The surface that this binder covers is mostly helical, with leucines, isoleucines and alanines set among arginines, lysines and a few aromatic side chains. It belongs to a DUF6285 domain-containing protein from the Terrabacteria group, and the binder is a helical miniprotein of 89 residues.

Target sequence: MDRPTLDEILEAVGEFLEREVLPGIQDPRLRFQTLVALNALAIARREVALGPALREEDHRELRDLLGMAGDREDLLRALAQRIRDGEAPSGTQAFLKAHVRRKLLLASPRYLERYP

Starting binder sequence: SKKAKKVFKKLFEKFPDDERIIAFAQLYYFYRSGDADAVKDSLLAIRPFFSLEDYKEILNLLLDLFKEEGSDFLTKEDVEEFLNGKFFF

Predicted complex (target, then binder):
Amino acid sequence: MDRPTLDEILEAVGEFLEREVLPGIQDPRLRFQTLVALNALAIARREVALGPALREEDHRELRDLLGMAGDREDLLRALAQRIRDGEAPSGTQAFLKAHVRRKLLLASPRYLERYP
Amino acid sequence: SKKAKKVFKKLFEKFPDDERIIAFAQLYYFYRSGDADAVKDSLLAIRPFFSLEDYKEILNLLLDLFKEEGSDFLTKEDVEEFLNGKFFF
């Protein structure tokens, strides 16, 4: 897709809400809900920018961990089942910590800055 | 424990898609290993995959479970922090 890109679209909506809408909101409940919406847009922009590379990291590490073929979703399902069955392979803890960190890079990078 | 298995079974059944299945598997893994920080990190990491209403239900189920098992992995203060979006601003 040429222009505008998905990131540019999300940026434009976020800038409108932050610059034109938010300053005029007096109601604390509506102000909070608007901040939540701005945060959701920020998450979406990070998904566009970082999501594919982070999912490829997941996929590569899952292949190494499980020693099996399949797409990322198949391998996540397989790992989840092994965890439920008490048969998690060696290296599961390291993978899950990396996986959680990758999710936090998308969901809440400020959390990682304060609680590394 | 038998109660923990029952609660996590309920979560696996209610949210069966691939991203949510691994979410509860990772929580179960870290809970069993006794890693309170990893449990809390995991709960924040999965926040975007659930509606606010569903996320509240998950937090409350886990808070009740942890209290019943004498675990301090999750406090009422943690729940308020995760629900109020403090880490999202």

The binder meets the target mainly through its second and third helices and its C-terminal loop. Each variant is made from the best design so far and compared with it. All structures and outcomes here are computed, and none has been measured in the laboratory.

The first variant is Phe87Met, in the C-terminal loop. Phe87 rests against the target's Tyr111 and Arg114 and makes a backbone hydrogen bond to its Ser108. Predicted binding stays about the same. Methionine keeps the hydrogen bond but gives up the packing, which suggests that the ring adds little. The mutation is not carried forward.

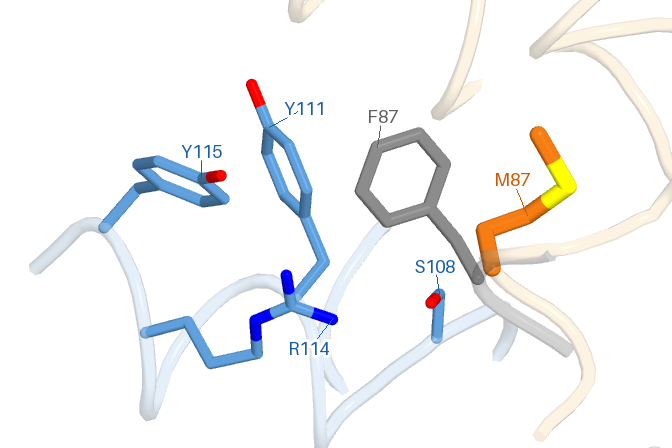
Phe87Met is shown with the old side chain in gray, the new one in orange, and the target's Ser108, Tyr111, Arg114 and Tyr115 in blue. Here and below, any dashes link polar atoms that lie close in one sampled model; some don't hold up in repeat predictions, and the text doesn't count them.

Phe30Thr changes a residue of the second helix that lies against the target's Leu96 and Lys97. The mutation is predicted to weaken binding. Threonine finds no lasting contact, and the binder shifts, forming some new contacts while losing others, including the salt bridge from its Glu19 to the target's Arg72. A large ring can cover both a leucine and the hydrocarbon stem of a lysine, and this probably helps seat the helix. Phe30 stays.

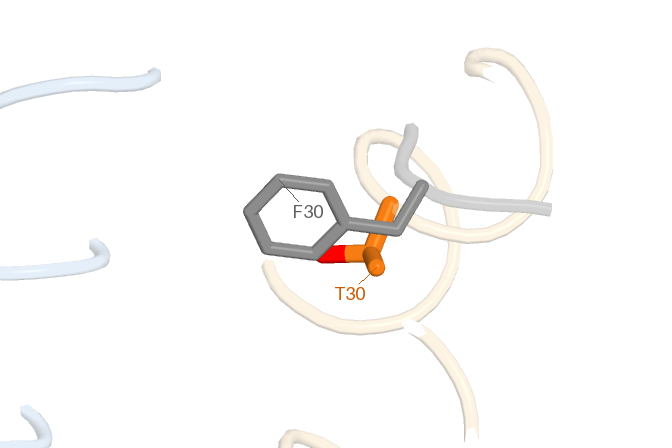
Phe30Thr is shown with the old binder superimposed on the new pose.

In the third helix, Leu44Val shortens a side chain that touches the target's Leu104 and Tyr111. The modelled interaction gets stronger. Valine has the same partners, so the contacts alone do not explain the gain, although a more compact hydrophobic group may fit the space more comfortably. Val44 is carried forward.

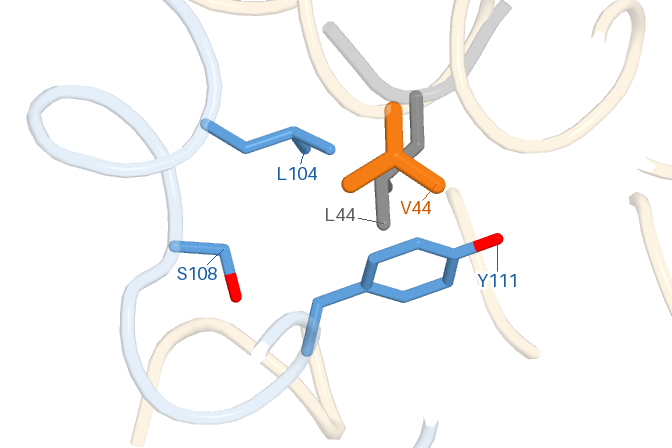
Leu44Val is shown beside the target's Leu104, Ser108 and Tyr111.

Asp35His replaces a loop aspartate that forms a salt bridge with the target's Lys97. The model finds no appreciable difference in binding. Histidine loses the bridge and only grazes the target's Gln93. The ion pair may be worth little because water competes for both charges. The design keeps Asp35.

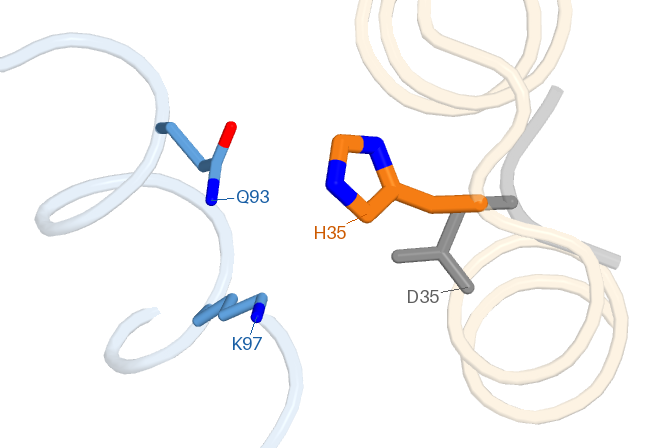
Asp35His appears with Gln93 and Lys97 of the target.

Back in the C-terminal loop, Phe88Val removes a ring that lies on the target's Ala107 and Ser108, at a position whose backbone bonds to the target's Asn39. Predicted affinity is essentially unchanged. Valine retains that hydrogen bond without the packing, and the binder's Phe89 loses its backbone bond to the target's Arg110. The lost contacts seem dispensable, but with nothing gained, Phe88 remains.

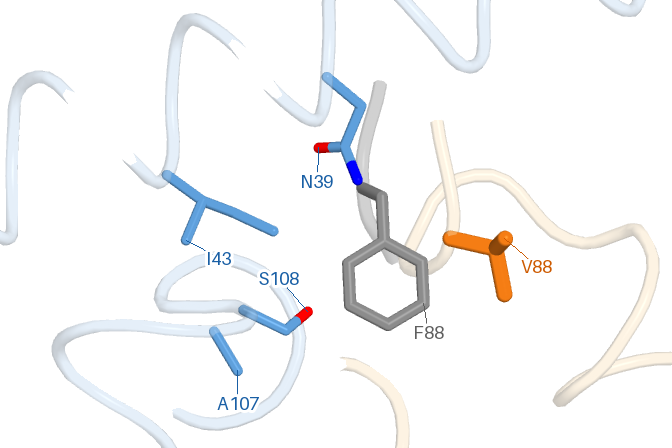
Phe88Val is drawn with the target's Asn39, Ile43, Ala107 and Ser108.

Phe88Thr puts a small polar side chain in place of the same ring, beside the target's Asn39, Ala107 and Ser108. The modelled interaction is about as strong as before. Threonine only brushes Asn39, and the backbone bonds made by binder positions 88 and 89 both disappear. Even the bond to Asn39 therefore looks optional. This variant is set aside.

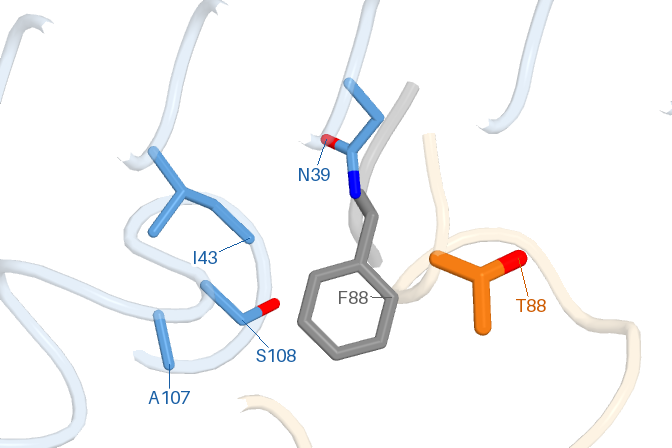
Phe88Thr is drawn with the target's Asn39, Ile43, Ala107 and Ser108.

Glu19Lys reverses a charge in the second helix, where the glutamate pairs with the target's Arg72. By the model, the variant is about equally likely to bind. The salt bridge is gone, and lysine makes only glancing contact with the target's Glu73. A long, flexible side chain can probably keep its charge away from the arginine. Glu19 is retained.

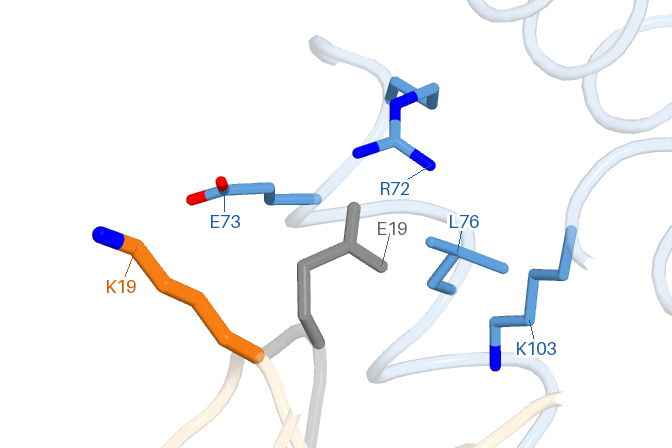
Glu19Lys is shown among the target's Arg72, Glu73, Leu76 and Lys103.

In the first helix, Phe12Thr replaces a ring that leans on the target's Arg84. Predicted binding holds steady. Threonine scarcely reaches the arginine, while the binder's Ile21 and Ile22 pick up contacts with the target's Arg77 and His99, respectively. These may offset the loss, or the ring may have contributed little to begin with. The mutation is not kept.

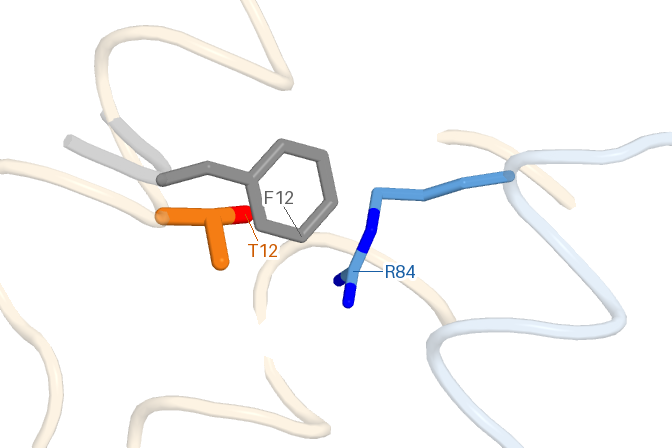
Phe12Thr is shown next to the target's Arg84.

Phe12Ala cuts the same side chain, which lies on the target's Arg84, down to a methyl group. This too leaves the computed interaction much as it was. Alanine has no persistent partner, the same isoleucine contacts appear, and the binder's Phe89 loses its bond to the target's Arg110. Together, the two substitutions suggest that position 12 does not need bulk. Phe12 stays in place.

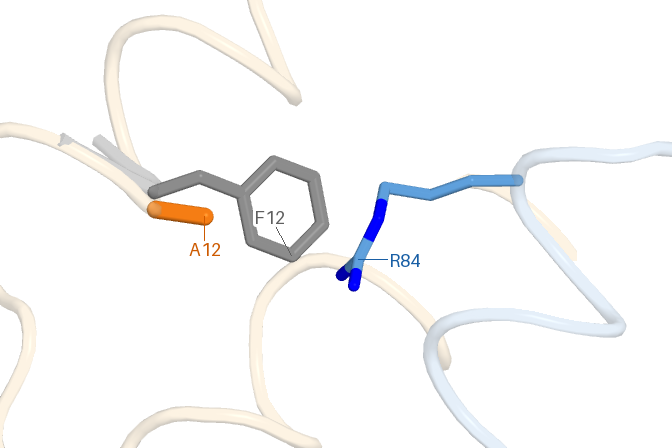
Phe12Ala is shown next to the target's Arg84.

Asp18Pro alters the start of the second helix. The aspartate makes a salt bridge with the target's Arg77 but also sits against the target's Glu73, another negative charge. This variant is predicted to bind more tightly. Proline nestles against Glu73, Leu76 and Arg77 of the target. Relief of repulsion and added nonpolar contact probably outweigh the lost bridge, and proline's constrained backbone is often well suited to the first turn of a helix. The best design so far now carries Asp18Pro + Leu44Val.

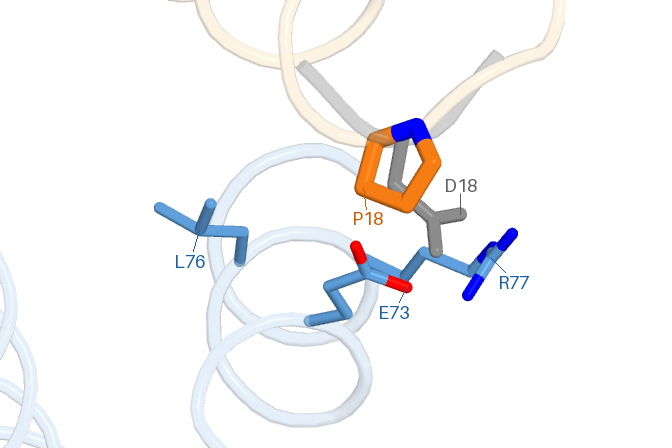
Asp18Pro appears with the target's Glu73, Leu76 and Arg77.

Phe15Tyr adds a hydroxyl to a loop residue that has no consistent contact with the target. There is no clear effect on predicted binding. Tyrosine does not engage the target either, so the hydroxyl seems to have no partner there. Elsewhere, the binder's Phe88 loses its backbone bond to the target's Asn39. Phe15 is kept.

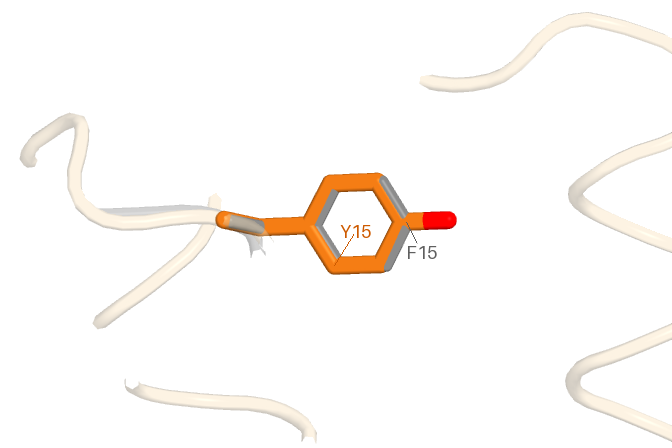
Phe15Tyr is shown with no target residue near enough to be drawn.

Lys9Asp reverses the charge of a first-helix residue that makes no sustained contact with the target. The modelled interaction is neither stronger nor weaker to any real degree. Aspartate does form a salt bridge with the target's Arg84, but the attraction may only repay the cost of drawing both charges away from water. The design continues with Lys9.

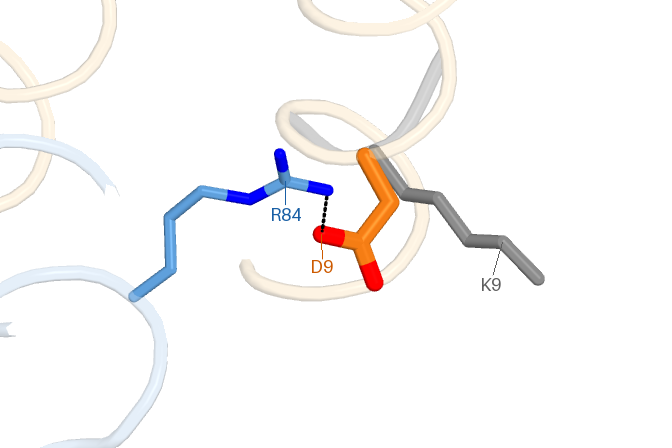
Lys9Asp is drawn with Arg84 of the target.

Phe87Asn puts a small amide where the ring now touches the target's Tyr111, Arg114 and Tyr115 and the backbone bonds to its Ser108. Expected binding is about the same. Asparagine loses these contacts and merely skims the target's Arg110 and Arg114, while the binder's Phe89 trades the target's Phe32 for Asn39. The loop appears able to settle in several comparable ways. Phe87 remains.

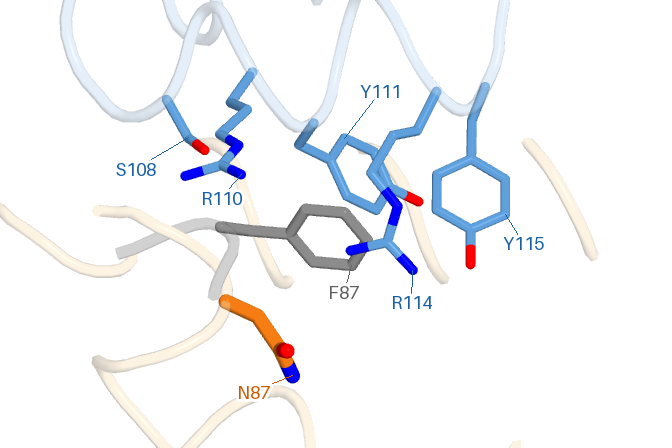
Phe87Asn is shown with the target's Ser108, Arg110, Tyr111, Arg114 and Tyr115.

Phe88Val is next made in the design that contains Pro18, where the only regular contact of Phe88 is its backbone bond to the target's Asn39. Predicted binding again shows little change. Valine preserves the bond, as is reasonable for an interaction that uses the main chain. It is not adopted.

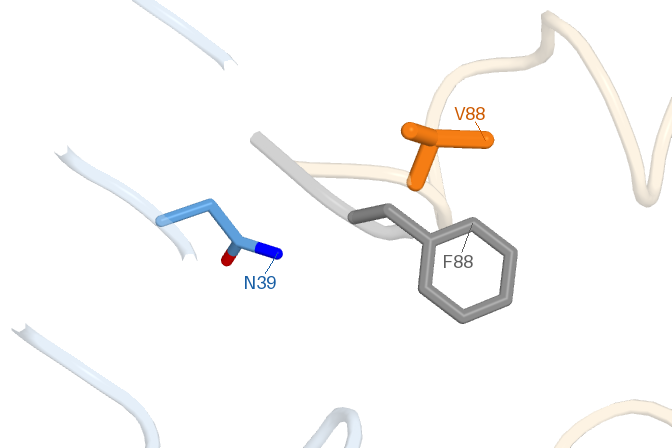
Phe88Val is shown beside the target's Asn39.

Tyr29Val shrinks a second-helix residue that spreads across the target's Ile83, Ala88, Thr92, Gln93 and Leu96. By the model, this variant is less likely to bind. Valine still meets Ile83, Gln93 and Leu96 but falls short of Ala88 and Thr92. The long aromatic side chain probably fills this patch more completely, and valine's lower preference for helices may add to the cost. Tyr29 is retained.

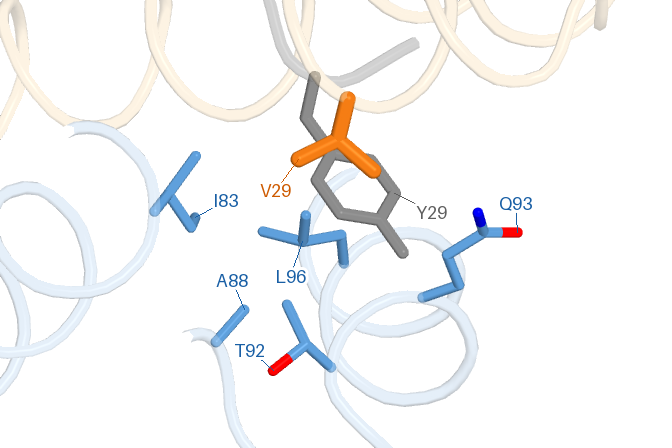
Tyr29Val is drawn among the target's Ile83, Ala88, Thr92, Gln93 and Leu96.

Phe89Met changes the binder's last residue, which lies on the target's Phe32, Leu35 and Val36 and makes a backbone bond to its Arg110. The computed affinity is comparable. Methionine keeps contact with Phe32 and Leu35 and lets the others go, so a flexible hydrophobic chain seems an adequate substitute. Phe89 stays.

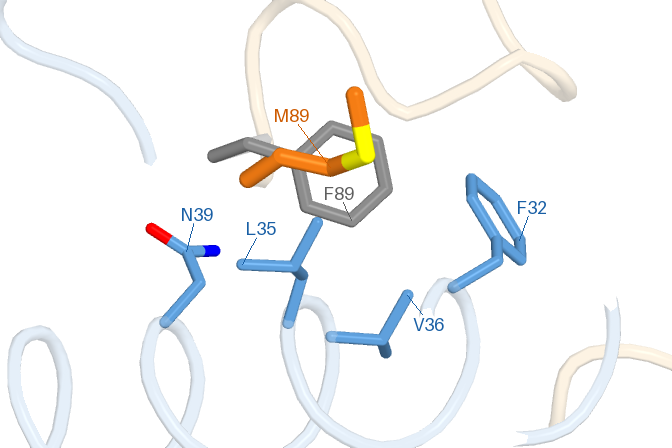
Phe89Met appears with the target's Phe32, Leu35, Val36 and Asn39.

In the third helix, Phe49Leu replaces a ring that rests on the target's Lys103. The mutation is predicted to strengthen binding. Leucine itself makes only faint contact with the lysine, but the C-terminal loop rearranges. The binder's Phe88 gives up its bond to the target's Asn39 and moves onto its Phe32, Leu35 and Val36, while the binder's Phe89 leaves Phe32. Less bulk may let the binder settle better, though the local contacts do not account for the result. Leu49 joins the best design so far.

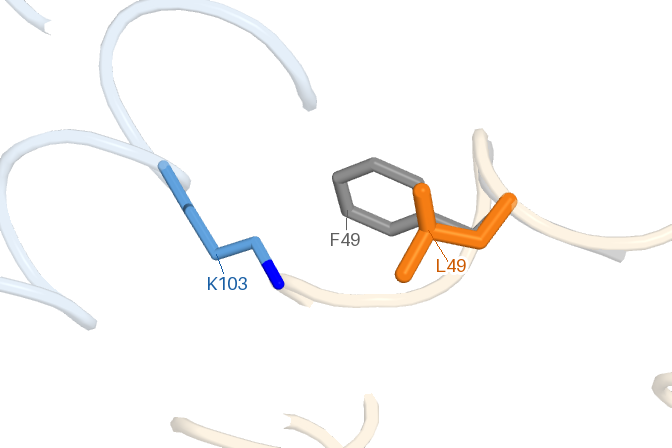
Phe49Leu is shown next to the target's Lys103.

Phe87Trp enlarges the ring that lies against the target's Tyr111 and Arg114, with its backbone bonded to the target's Ser108. The variant is predicted to bind about as well. Tryptophan keeps those contacts and also reaches the target's Arg110, while neighboring binder residues gain some partners and lose others. As with methionine and asparagine, the identity of this side chain seems to matter little, and Phe87 is kept.

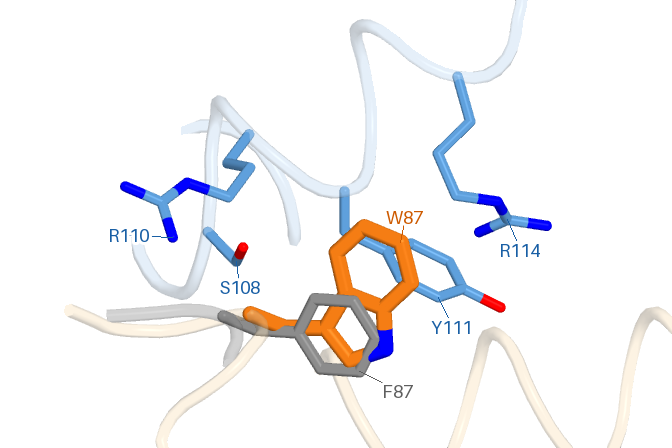
Phe87Trp is drawn with the target's Ser108, Arg110, Tyr111 and Arg114.

The best design overall is Asp18Pro + Leu44Val + Phe49Leu. It is predicted to bind far more tightly than the starting design, and its interface is modelled with confidence.

Final binder sequence: SKKAKKVFKKLFEKFPDPERIIAFAQLYYFYRSGDADAVKDSLVAIRPLFSLEDYKEILNLLLDLFKEEGSDFLTKEDVEEFLNGKFFF

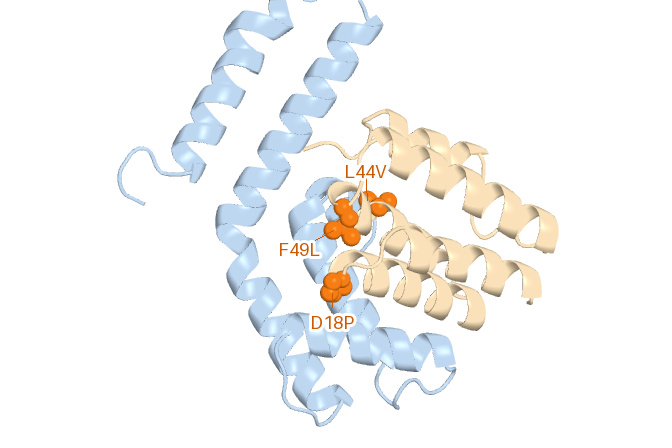
The final complex is shown with the target in pale blue, the binder in pale orange, and the side chains changed by Asp18Pro + Leu44Val + Phe49Leu as orange spheres.

For this target, the predictions favor large aromatic side chains on the binder's second helix, with Tyr29 spanning the target's patch around Ile83, Thr92 and Leu96, and Phe30 covering its Leu96 and Lys97. At binder position 18, beside the target's Glu73 and Leu76, they prefer proline to aspartate. On the third helix they favor more modest hydrophobic residues: valine at 44, against the target's Leu104 and Tyr111, and leucine at 49, near its Lys103.

Binder positions 12, 15 and 87 to 89 tolerate each single substitution tried, and making or breaking a salt bridge at 9, 19 or 35 has little predicted effect. What the model suggests avoiding is a small branched side chain at 29 or 30, a negative charge at 18, and extra bulk at 44 or 49.